# A nanobody against a bacterial antibiotic biosynthesis monooxygenase

The target was a bacterial antibiotic biosynthesis monooxygenase: MEKLTVLAEMRARTGKESQLRSALLDLVGPTHAEEGCLDYDLHESLDEKGLFWFYENWTSAEALEKHLGSAHLQALPAKLEGLLDGPVRIIRCRRLHAPKSSGGSAGR

The starting design was a nanobody (VHH): EVQLVESGGGLVQAGGSLRLSCAASGSIGFIFTMGWYRQAPGKQRVVVASIYAFGYLEYSNSVKGRFTISRDNAKNTVYLQMNSLKPEDTAVYYCWLDDINGNEYWGQGTQVTVSS

Predicted structure:
Amino acid sequence: MEKLTVLAEMRARTGKESQLRSALLDLVGPTHAEEGCLDYDLHESLDEKGLFWFYENWTSAEALEKHLGSAHLQALPAKLEGLLDGPVRIIRCRRLHAPKSSGGSAGR
Amino acid sequence: EVQLVESGGGLVQAGGSLRLSCAASGSIGFIFTMGWYRQAPGKQRVVVASIYAFGYLEYSNSVKGRFTISRDNAKNTVYLQMNSLKPEDTAVYYCWLDDINGNEYWGQGTQVTVSS
């Protein structure tokens, strides 16, 4: 199964930035515990208040589908009610190159 | 194979109500968006309402306050409650969805006719 990268974008309504941040942070622990989760990193924009991204890597598309069906994701729509300024946008990506090597020895 | 089946269309007098349903069946990925489009005679197909996986709702300005979209995830079914119907709402209504894999699916359409 090919590994899968996901970029997810969430934008808060004006005045709901802290509430959205808290709701999204609550996903991190349970998601990190999922089999097949390689990365699940929440970011907030430095340029636009209330704009957030998840950077995610999954072992497979099947792992992502299990995540989307999980209890914590199924509960998310109710927690996000009234918080969003637009739909959540999800983009699936294929990595085109190997990641940078973590340091190597100088000799060989 | 994915199939979308609409129901609930028909003839109604102005001021009346109809409820459309659309059930998706078959092997379908995670449904990101479900919605309704309509096409009046001689016009382009336009969006009426959309409901997104994480609860965000969108309505065209012409139906806000009169139409309500909802979904039942257990049945992969989307509904459109249409109240205070007007003759300009007369159209073929199409169910539409996309899944997270980028596949789009359309129903065959159901006729709604609103008489004055």
């Amino acid at each position: 199964m090919e590994k899968l990268t996901v970029l997810a974008e969430m934008r808060a309504r004006t005045g709901k930035e802290s509430q959205l941040r808290s709701a999204l942070l609550d996903l991190v622990g349970p998601t990190h515990a999922e089999e097949g989760c390689l990365d699940y990193d929440l970011h907030e924009s430095l340029d636009e208040k209330g704009l957030f991204w998840f950077y995610e890597n999954w072992t497979s598309a099947e792992a992502l589908e299990k995540h989307l069906g999980s209890a914590h994701l199924q509960a998310l729509p109710a927690k996000l009610e009234g918080l969003l300024d637009g739909p959540v946008r999800i983009i699936r990506c294929r990595r085109l190159h190997a990641p940078k090597s973590s340091g190597g020895s100088a000799g060989r | 194979e994915v199939q979308l089946v609409e129901s609930g269309g028909g003839l109604v007098q102005a001021g009346g109500s109809l409820r459309l349903s659309c059930a998706a069946s078959g092997s379908i990925g995670f449904i990101f968006t479900m919605g309704w489009y309509r096409q009046a005679p001689g016009k382009q197909r336009v969006v009426v309402a959309s409901i997104y996986a994480f609860g965000y709702l969108e309505y065209s300005n012409s139906v806000k306050g009169r139409f309500t979209i909802s979904r039942d995830n257990a049945k992969n079914t989307v509904y459109l409650q249409m109240n205070s119907l007007k003759p300009e709402d007369t159209a073929v209504y199409y169910c539409w969805l996309d899944d997270i894999n980028g596949n789009e699916y359309w129903g065959q359409g159901t006729q709604v006719t609103v008489s004055s």

The site combined a helical surface of the target, running from A61 to L80 and rich in leucines, with loop residues L84, P87 and V88 and strand residues L4, I90 and R92. It was largely hydrophobic, with charges at E65 and R92. Numbering is sequential along each chain and follows no antibody scheme.

In the starting nanobody, F30 and F32 of CDR1 rested on target L68 and I90, respectively. In CDR2, Y52 and Y56 lay against the target loop around P87, while F54 met target L73, L76, V88 and I90. CDR3 hydrogen-bonded to target R92 through N101 and the backbone of I100. All structures and binding outcomes described here were computed by a predictive model, and none was measured.

## CDR1 and the target helix

The first variant, F30Y/Y52F, added a hydroxyl to the ring resting on target L68 and removed one from the ring on target P87. The pair was predicted to improve binding and became the template. The nanobody shifted: Y30 reached target E65 as well as L68, and F52 moved onto target V88 and I90. Binder F32 gained target L68 and R92, and binder A53 also gained L68, although binder F54 and Y56 gave up some contacts. Tyrosine may suit the polar edge of the helix and phenylalanine the apolar strand, but neither substitution was tested alone.

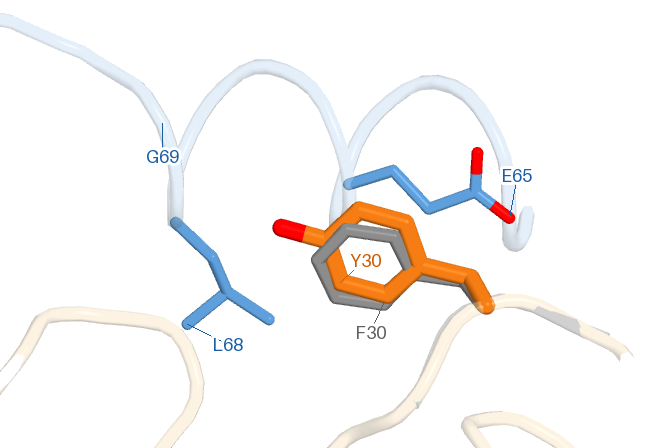
F30Y is shown with the old side chain in gray, the new one in orange, and target E65, L68 and G69 in blue. Only one of the repeated predictions is pictured each time, with dashes for its possible hydrogen bonds; the description keeps to bonds found in a majority of the models.

Y30F/N101Y took the hydroxyl off the ring touching target E65 and L68, and enlarged an asparagine that now only grazed target A61 and R92. This variant ranked lower. Y101 lay against target E65 and hydrogen-bonded to it, but the pose moved, F30 kept only target L68, and binder F32 lost target L68 and R92. The new bond apparently did not repay the rearranged packing.

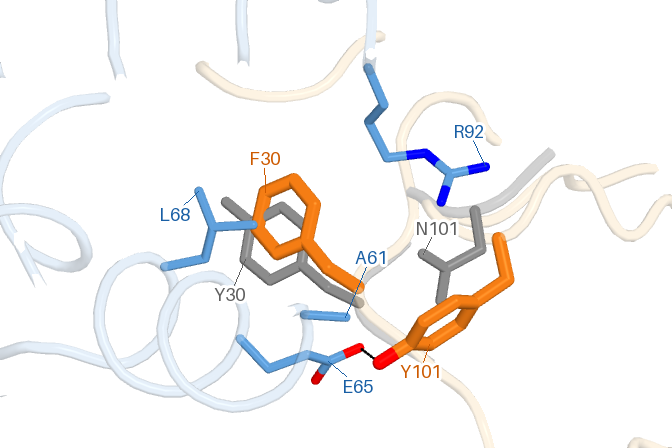
Y30F/N101Y is shown with target A61, E65, L68 and R92.

## The flanks of the site, from P77 to R92

Y56E put a carboxylate in place of a ring that covered target P77, L80, L84 and V88. It was predicted to be severely damaging, and the nanobody could no longer be placed reliably. The likely reason is that this apolar patch offers a charge nothing in return for the water it must shed.

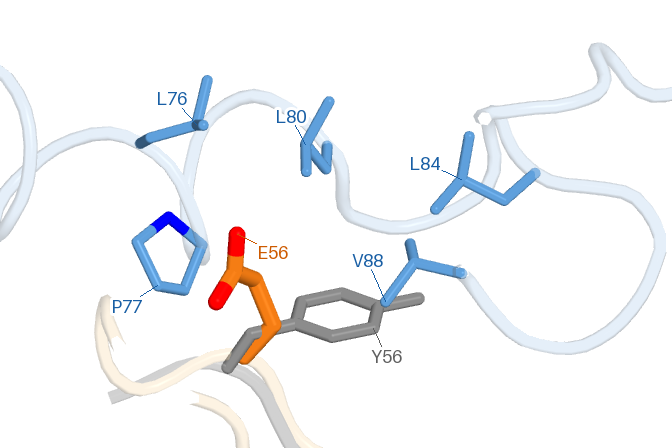
Y56E is shown beside target L76, P77, L80, L84 and V88.

E58K/D98E altered two acidic residues: E58 touched target P87 and hydrogen-bonded to the backbone of target V88, while D98 formed a salt bridge with target R92. The modelled interaction got much weaker, leaving no dependable structure to inspect. Lysine may have disturbed the backbone bond, or the longer glutamate may have misaligned the salt bridge despite keeping the charge.

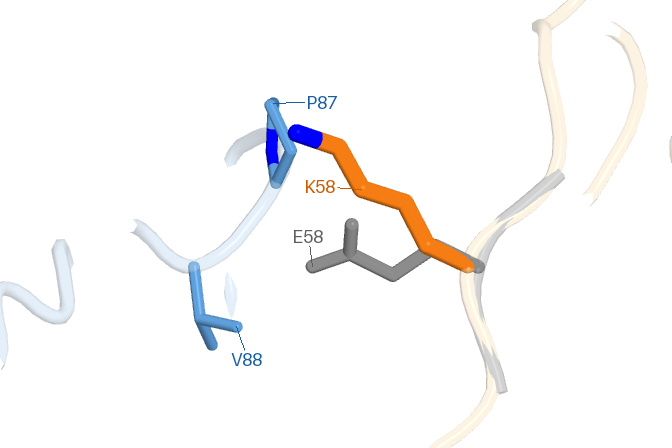
E58K is shown beside target P87 and V88.

G102K added a long cationic side chain to a CDR3 glycine that just brushed target R92. The substitution was computed to be unfavorable. K102 made only glancing contact with target I90 and R92, so the contacts explain little. The loop may depend on glycine's small size or backbone freedom.

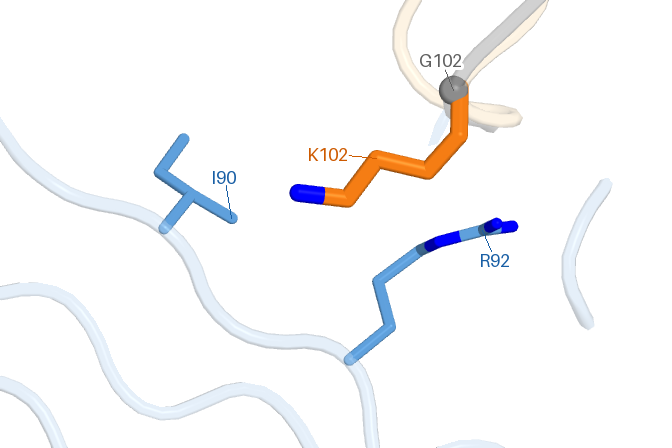
G102K is shown with target I90 and R92.

## The aromatic residues of CDR1 and CDR2

F32Q/F54I replaced two central rings, F32 on target L68, I90 and R92, and F54 on target L73, P77 and I90. It ranked far below the template and yielded no trustworthy pose. Glutamine probably suited the apolar surface poorly, and isoleucine, though hydrophobic, lacks the reach and flat face of phenylalanine. Their effects could not be separated.

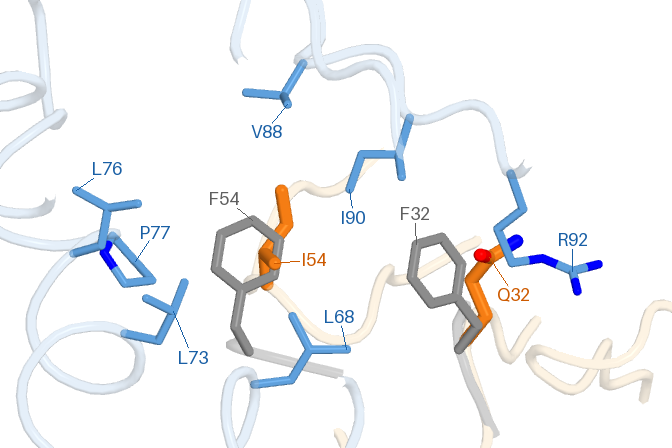
F32Q/F54I is shown among target L68, L73, L76, P77, V88, I90 and R92.

Y30I/F32L substituted aliphatic side chains for the CDR1 rings, which between them touched target E65, L68, I90 and R92. This was predicted to impair binding greatly. I30 retained only target E65, and L32 scarcely reached target I90. CDR3 changed too, with D99 losing its backbone hydrogen bond to target R92. Hydrophobicity alone seemed insufficient, since neither smaller residue held on to target L68.

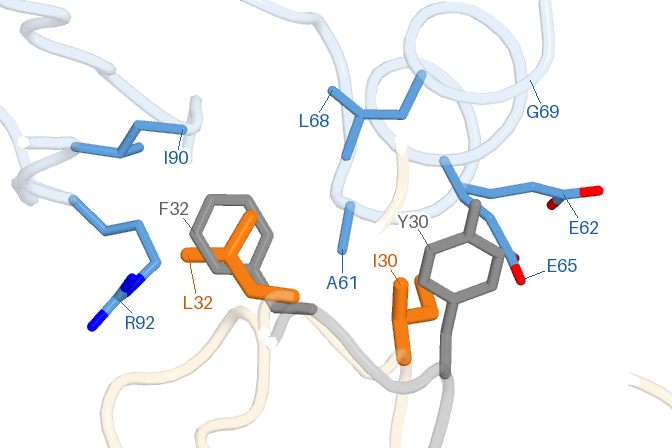
Y30I/F32L is shown with target residues including E65, L68, I90 and R92.

F32E/F54S placed an acid and a small hydroxyl side chain where two phenylalanines had converged on target I90. The combination was computed to be highly unfavorable, and its binding geometry was uncertain. Presumably it stripped much of the hydrophobic center from the interface while introducing a charge that was costly to bury.

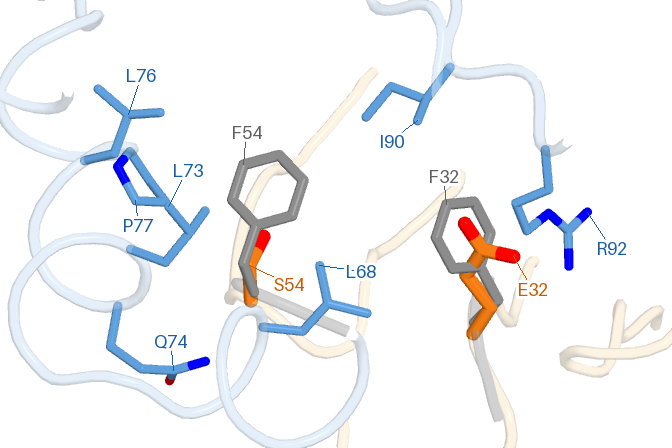
F32E/F54S is shown with target residues including L68, L73, P77 and I90.

Y56H kept an aromatic ring at the position covering target P77, L80, L84 and V88. The variant ranked far lower, with no well-defined placement. Histidine is smaller and more polar than tyrosine, so this result and Y56E together suggest that the patch needs a broad, mostly apolar partner.

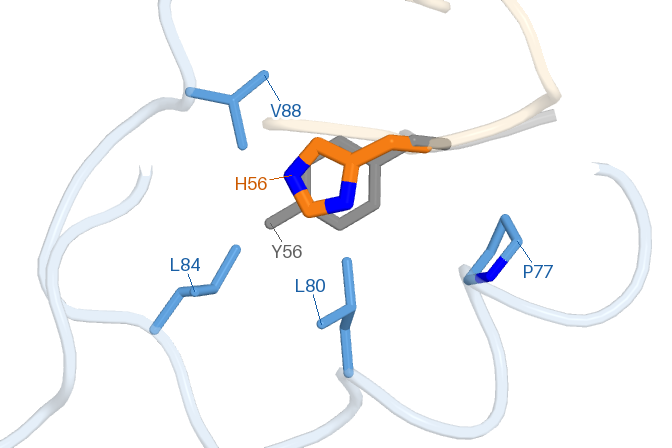
Y56H is shown beside target P77, L80, L84 and V88.

## The target strand and the loop before it

F32M/E58L exchanged the ring on target L68, I90 and R92 for a flexible chain, and the glutamate bonded to the target V88 backbone for leucine. The modelled interaction became far weaker, and no reliable complex emerged. Methionine may not reproduce the ring's packing, and a leucine side chain cannot form a hydrogen bond, so either could have been responsible.

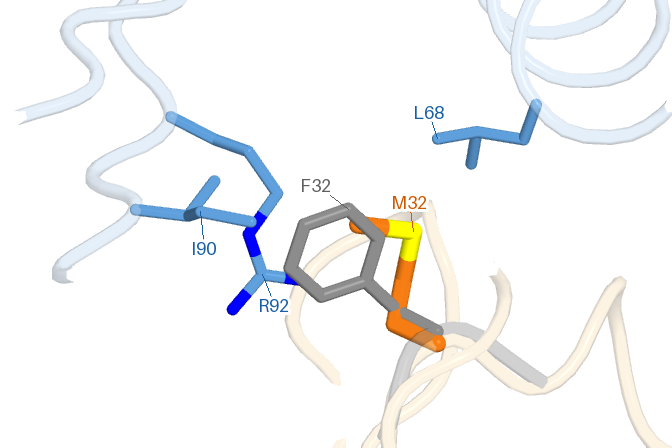
F32M is shown with target L68, I90 and R92.

D98P/I100A changed the aspartate paired with target R92, along with an isoleucine that lay on target A61, L64 and E65 and made a backbone hydrogen bond to the same arginine. It was predicted to be very damaging, and the new contacts could not be assigned with confidence. Proline removes the charge and restricts the backbone, while alanine offers little packing surface, so CDR3 may have lost its hold on both strand and helix.

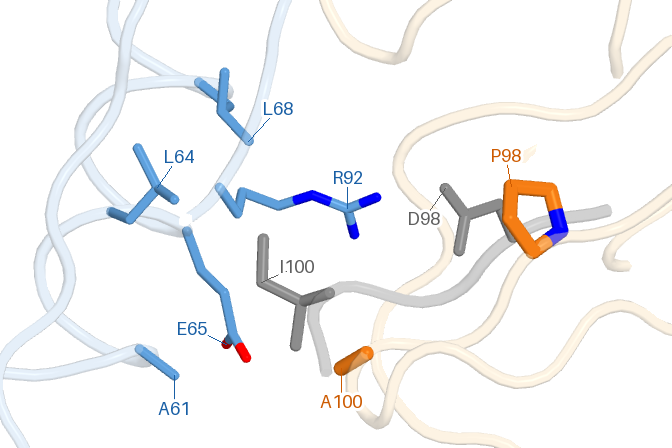
D98P/I100A is shown with target A61, L64, E65, L68 and R92.

E58W introduced a bulky indole where glutamate had met target P87 and the V88 backbone. It ranked below the template. W58 still lay against target P87, but the hydrogen bond was gone, which suggests that this polar link mattered more than added hydrophobic surface.

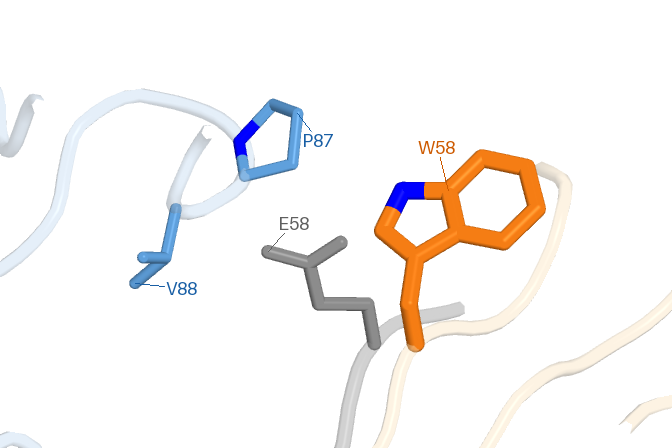
E58W is shown beside target P87 and V88.

G102E put a negative charge on the glycine at the fringe of target R92. This was computed to be strongly unfavorable, with no settled pose. A nearby arginine was evidently not enough to make an acid useful. Because both charges fared poorly here, the simplest inference is that the position accommodates long side chains badly.

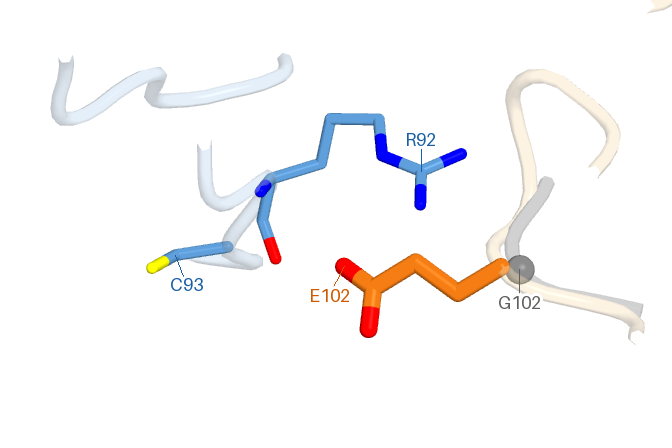
G102E is shown with target R92 and C93.

F32H/D98Y changed two neighbors of target R92, the ring that also spanned target L68 and I90 and the aspartate that supplied the salt bridge. Predicted binding was greatly impaired, and the nanobody's position was unresolved. A more polar ring at the center and the loss of the charge pair could both have contributed.

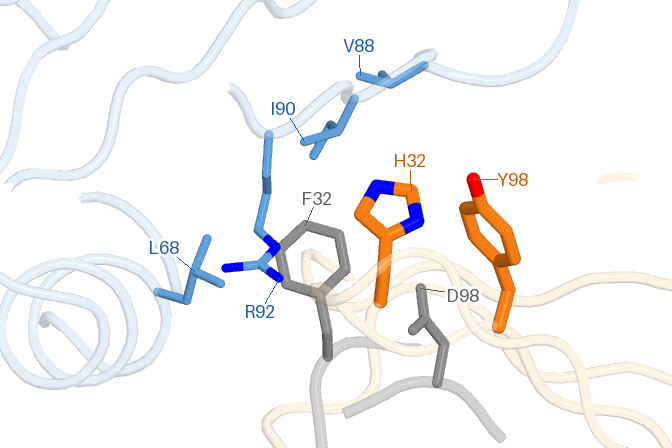
F32H/D98Y is shown among target L68, V88, I90 and R92.

## CDR3 between helix and strand

I100L moved the branch point of the side chain resting on target A61, L64 and E65. It was predicted to be tolerated, ranking about level with the template, which kept I100. Leucine touched the same helix residues but lacked the backbone hydrogen bond to target R92, and binder Y30 traded target L68 for A61 and E62. Either isomer seemed able to cover this surface.

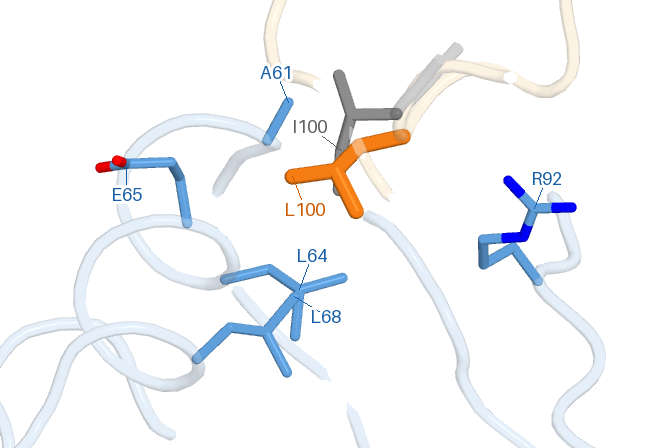
I100L is shown with target A61, L64, E65, L68 and R92.

D98R reversed the charge of the residue salt-bridged to target R92. The modelled interaction got weaker. R98 found no lasting partner on the target, and the pose shifted, separating binder Y30 from target E65 and binder F32 from target R92, while CDR2 repacked. Loss of the salt bridge, perhaps with repulsion between the arginines, is the likely cause.

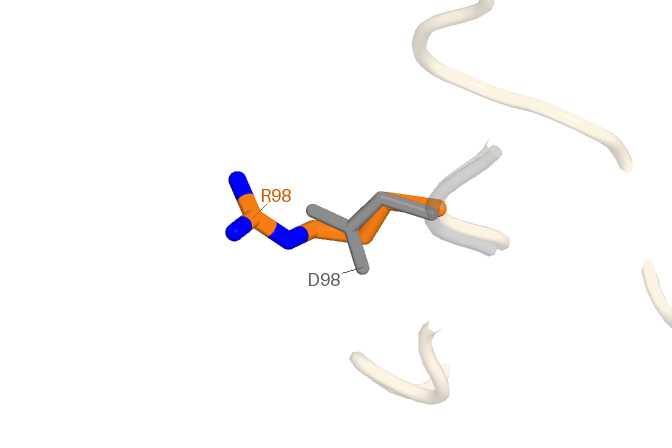
D98R is shown with no target residue near enough to be drawn.

## CDR2 and the hydrophobic face

F54D substituted a short acid for the ring lying on target L73, P77 and I90. It ranked far lower and gave no credible docking arrangement. Unlike the earlier pairs, this variant isolated position 54, and it supports the inference that this apolar surface needs a substantial hydrophobic side chain.

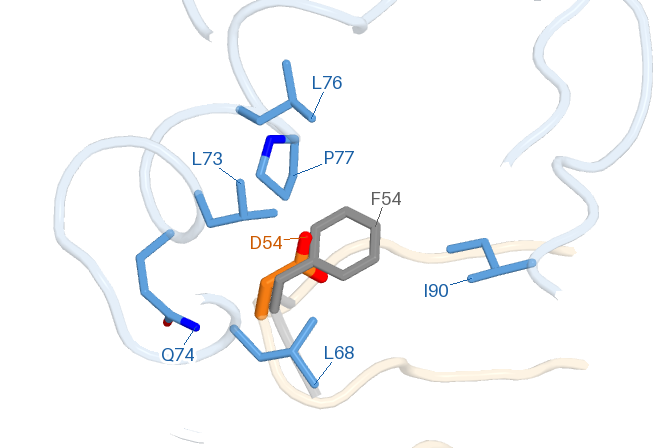
F54D is shown among target L68, L73, Q74, L76, P77 and I90.

F52W/E58Q enlarged the ring on target V88 and I90 and neutralized the glutamate at target P87 and the V88 backbone. The pair was computed to be roughly neutral and was not carried forward. W52 and Q58 kept the contacts of the residues they replaced, including the hydrogen bond, which could mean either two harmless substitutions or two that cancelled.

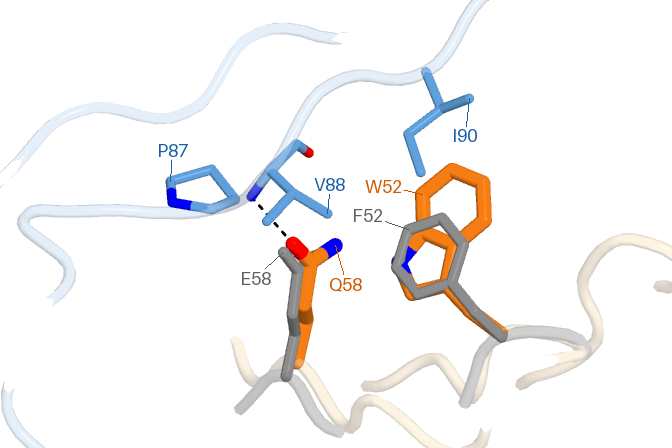
F52W/E58Q is shown with target P87, V88 and I90.

E58Q alone made the same acid-to-amide change beside target P87 and V88, leaving binder F52 in place. It was predicted to be advantageous and became the template. Q58 preserved the backbone hydrogen bond and the contact with target P87, and also packed against target V88. A neutral amide is probably cheaper to bury than a carboxylate, and it can donate as well as accept hydrogen bonds. The comparison suggests that W52 had offset this gain, although its contacts did not show why.

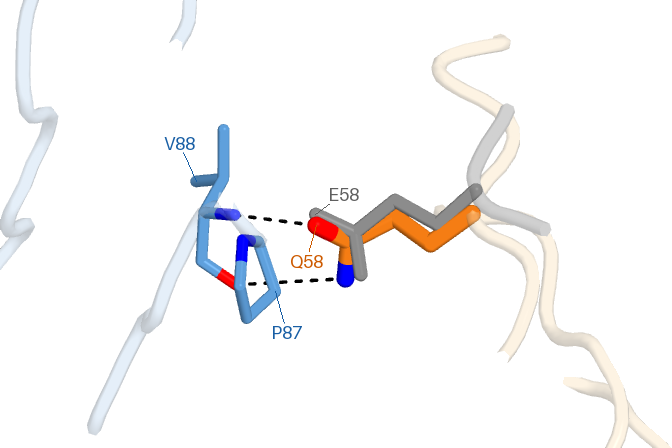
E58Q is shown beside target P87 and V88.

## The interface as a whole

The best design carried F30Y/Y52F/E58Q and ranked far above the start, with a confidently predicted interface: EVQLVESGGGLVQAGGSLRLSCAASGSIGYIFTMGWYRQAPGKQRVVVASIFAFGYLQYSNSVKGRFTISRDNAKNTVYLQMNSLKPEDTAVYYCWLDDINGNEYWGQGTQVTVSS

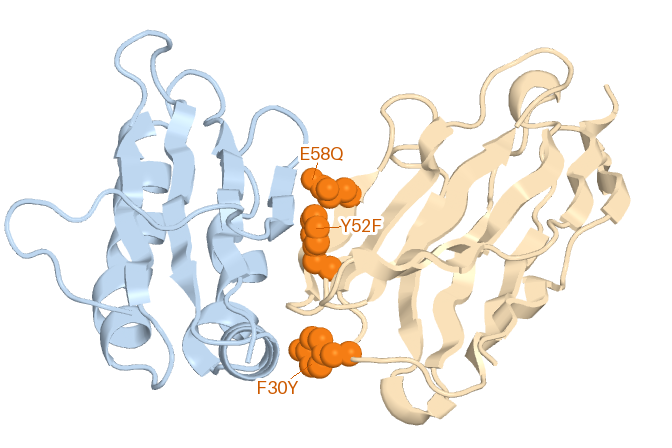
The whole final complex is shown with the target in pale blue, the binder in pale orange, and the side chains that differ from the start as orange spheres.

The predictions favor an aromatic center on the binder: F32 across target L68, I90 and R92, F54 against target L68, L73, P77 and I90, and Y56 over target P77, L80, L84 and V88. The evidence is direct for positions 54 and 56, whereas position 32 was only changed in pairs. Binder Y30 on the helix and F52 on the strand were favored together.

Around that center, the predictions favor glutamine at binder position 58 to bond with the target V88 backbone, aspartate at 98 to pair with target R92, isoleucine or leucine at 100 against the helix, and glycine at 102. They argue against shrinking the central rings or making them polar, trading the hydrogen bond at 58 for bulk, reversing the charge at 98, or adding a long charged side chain at 102.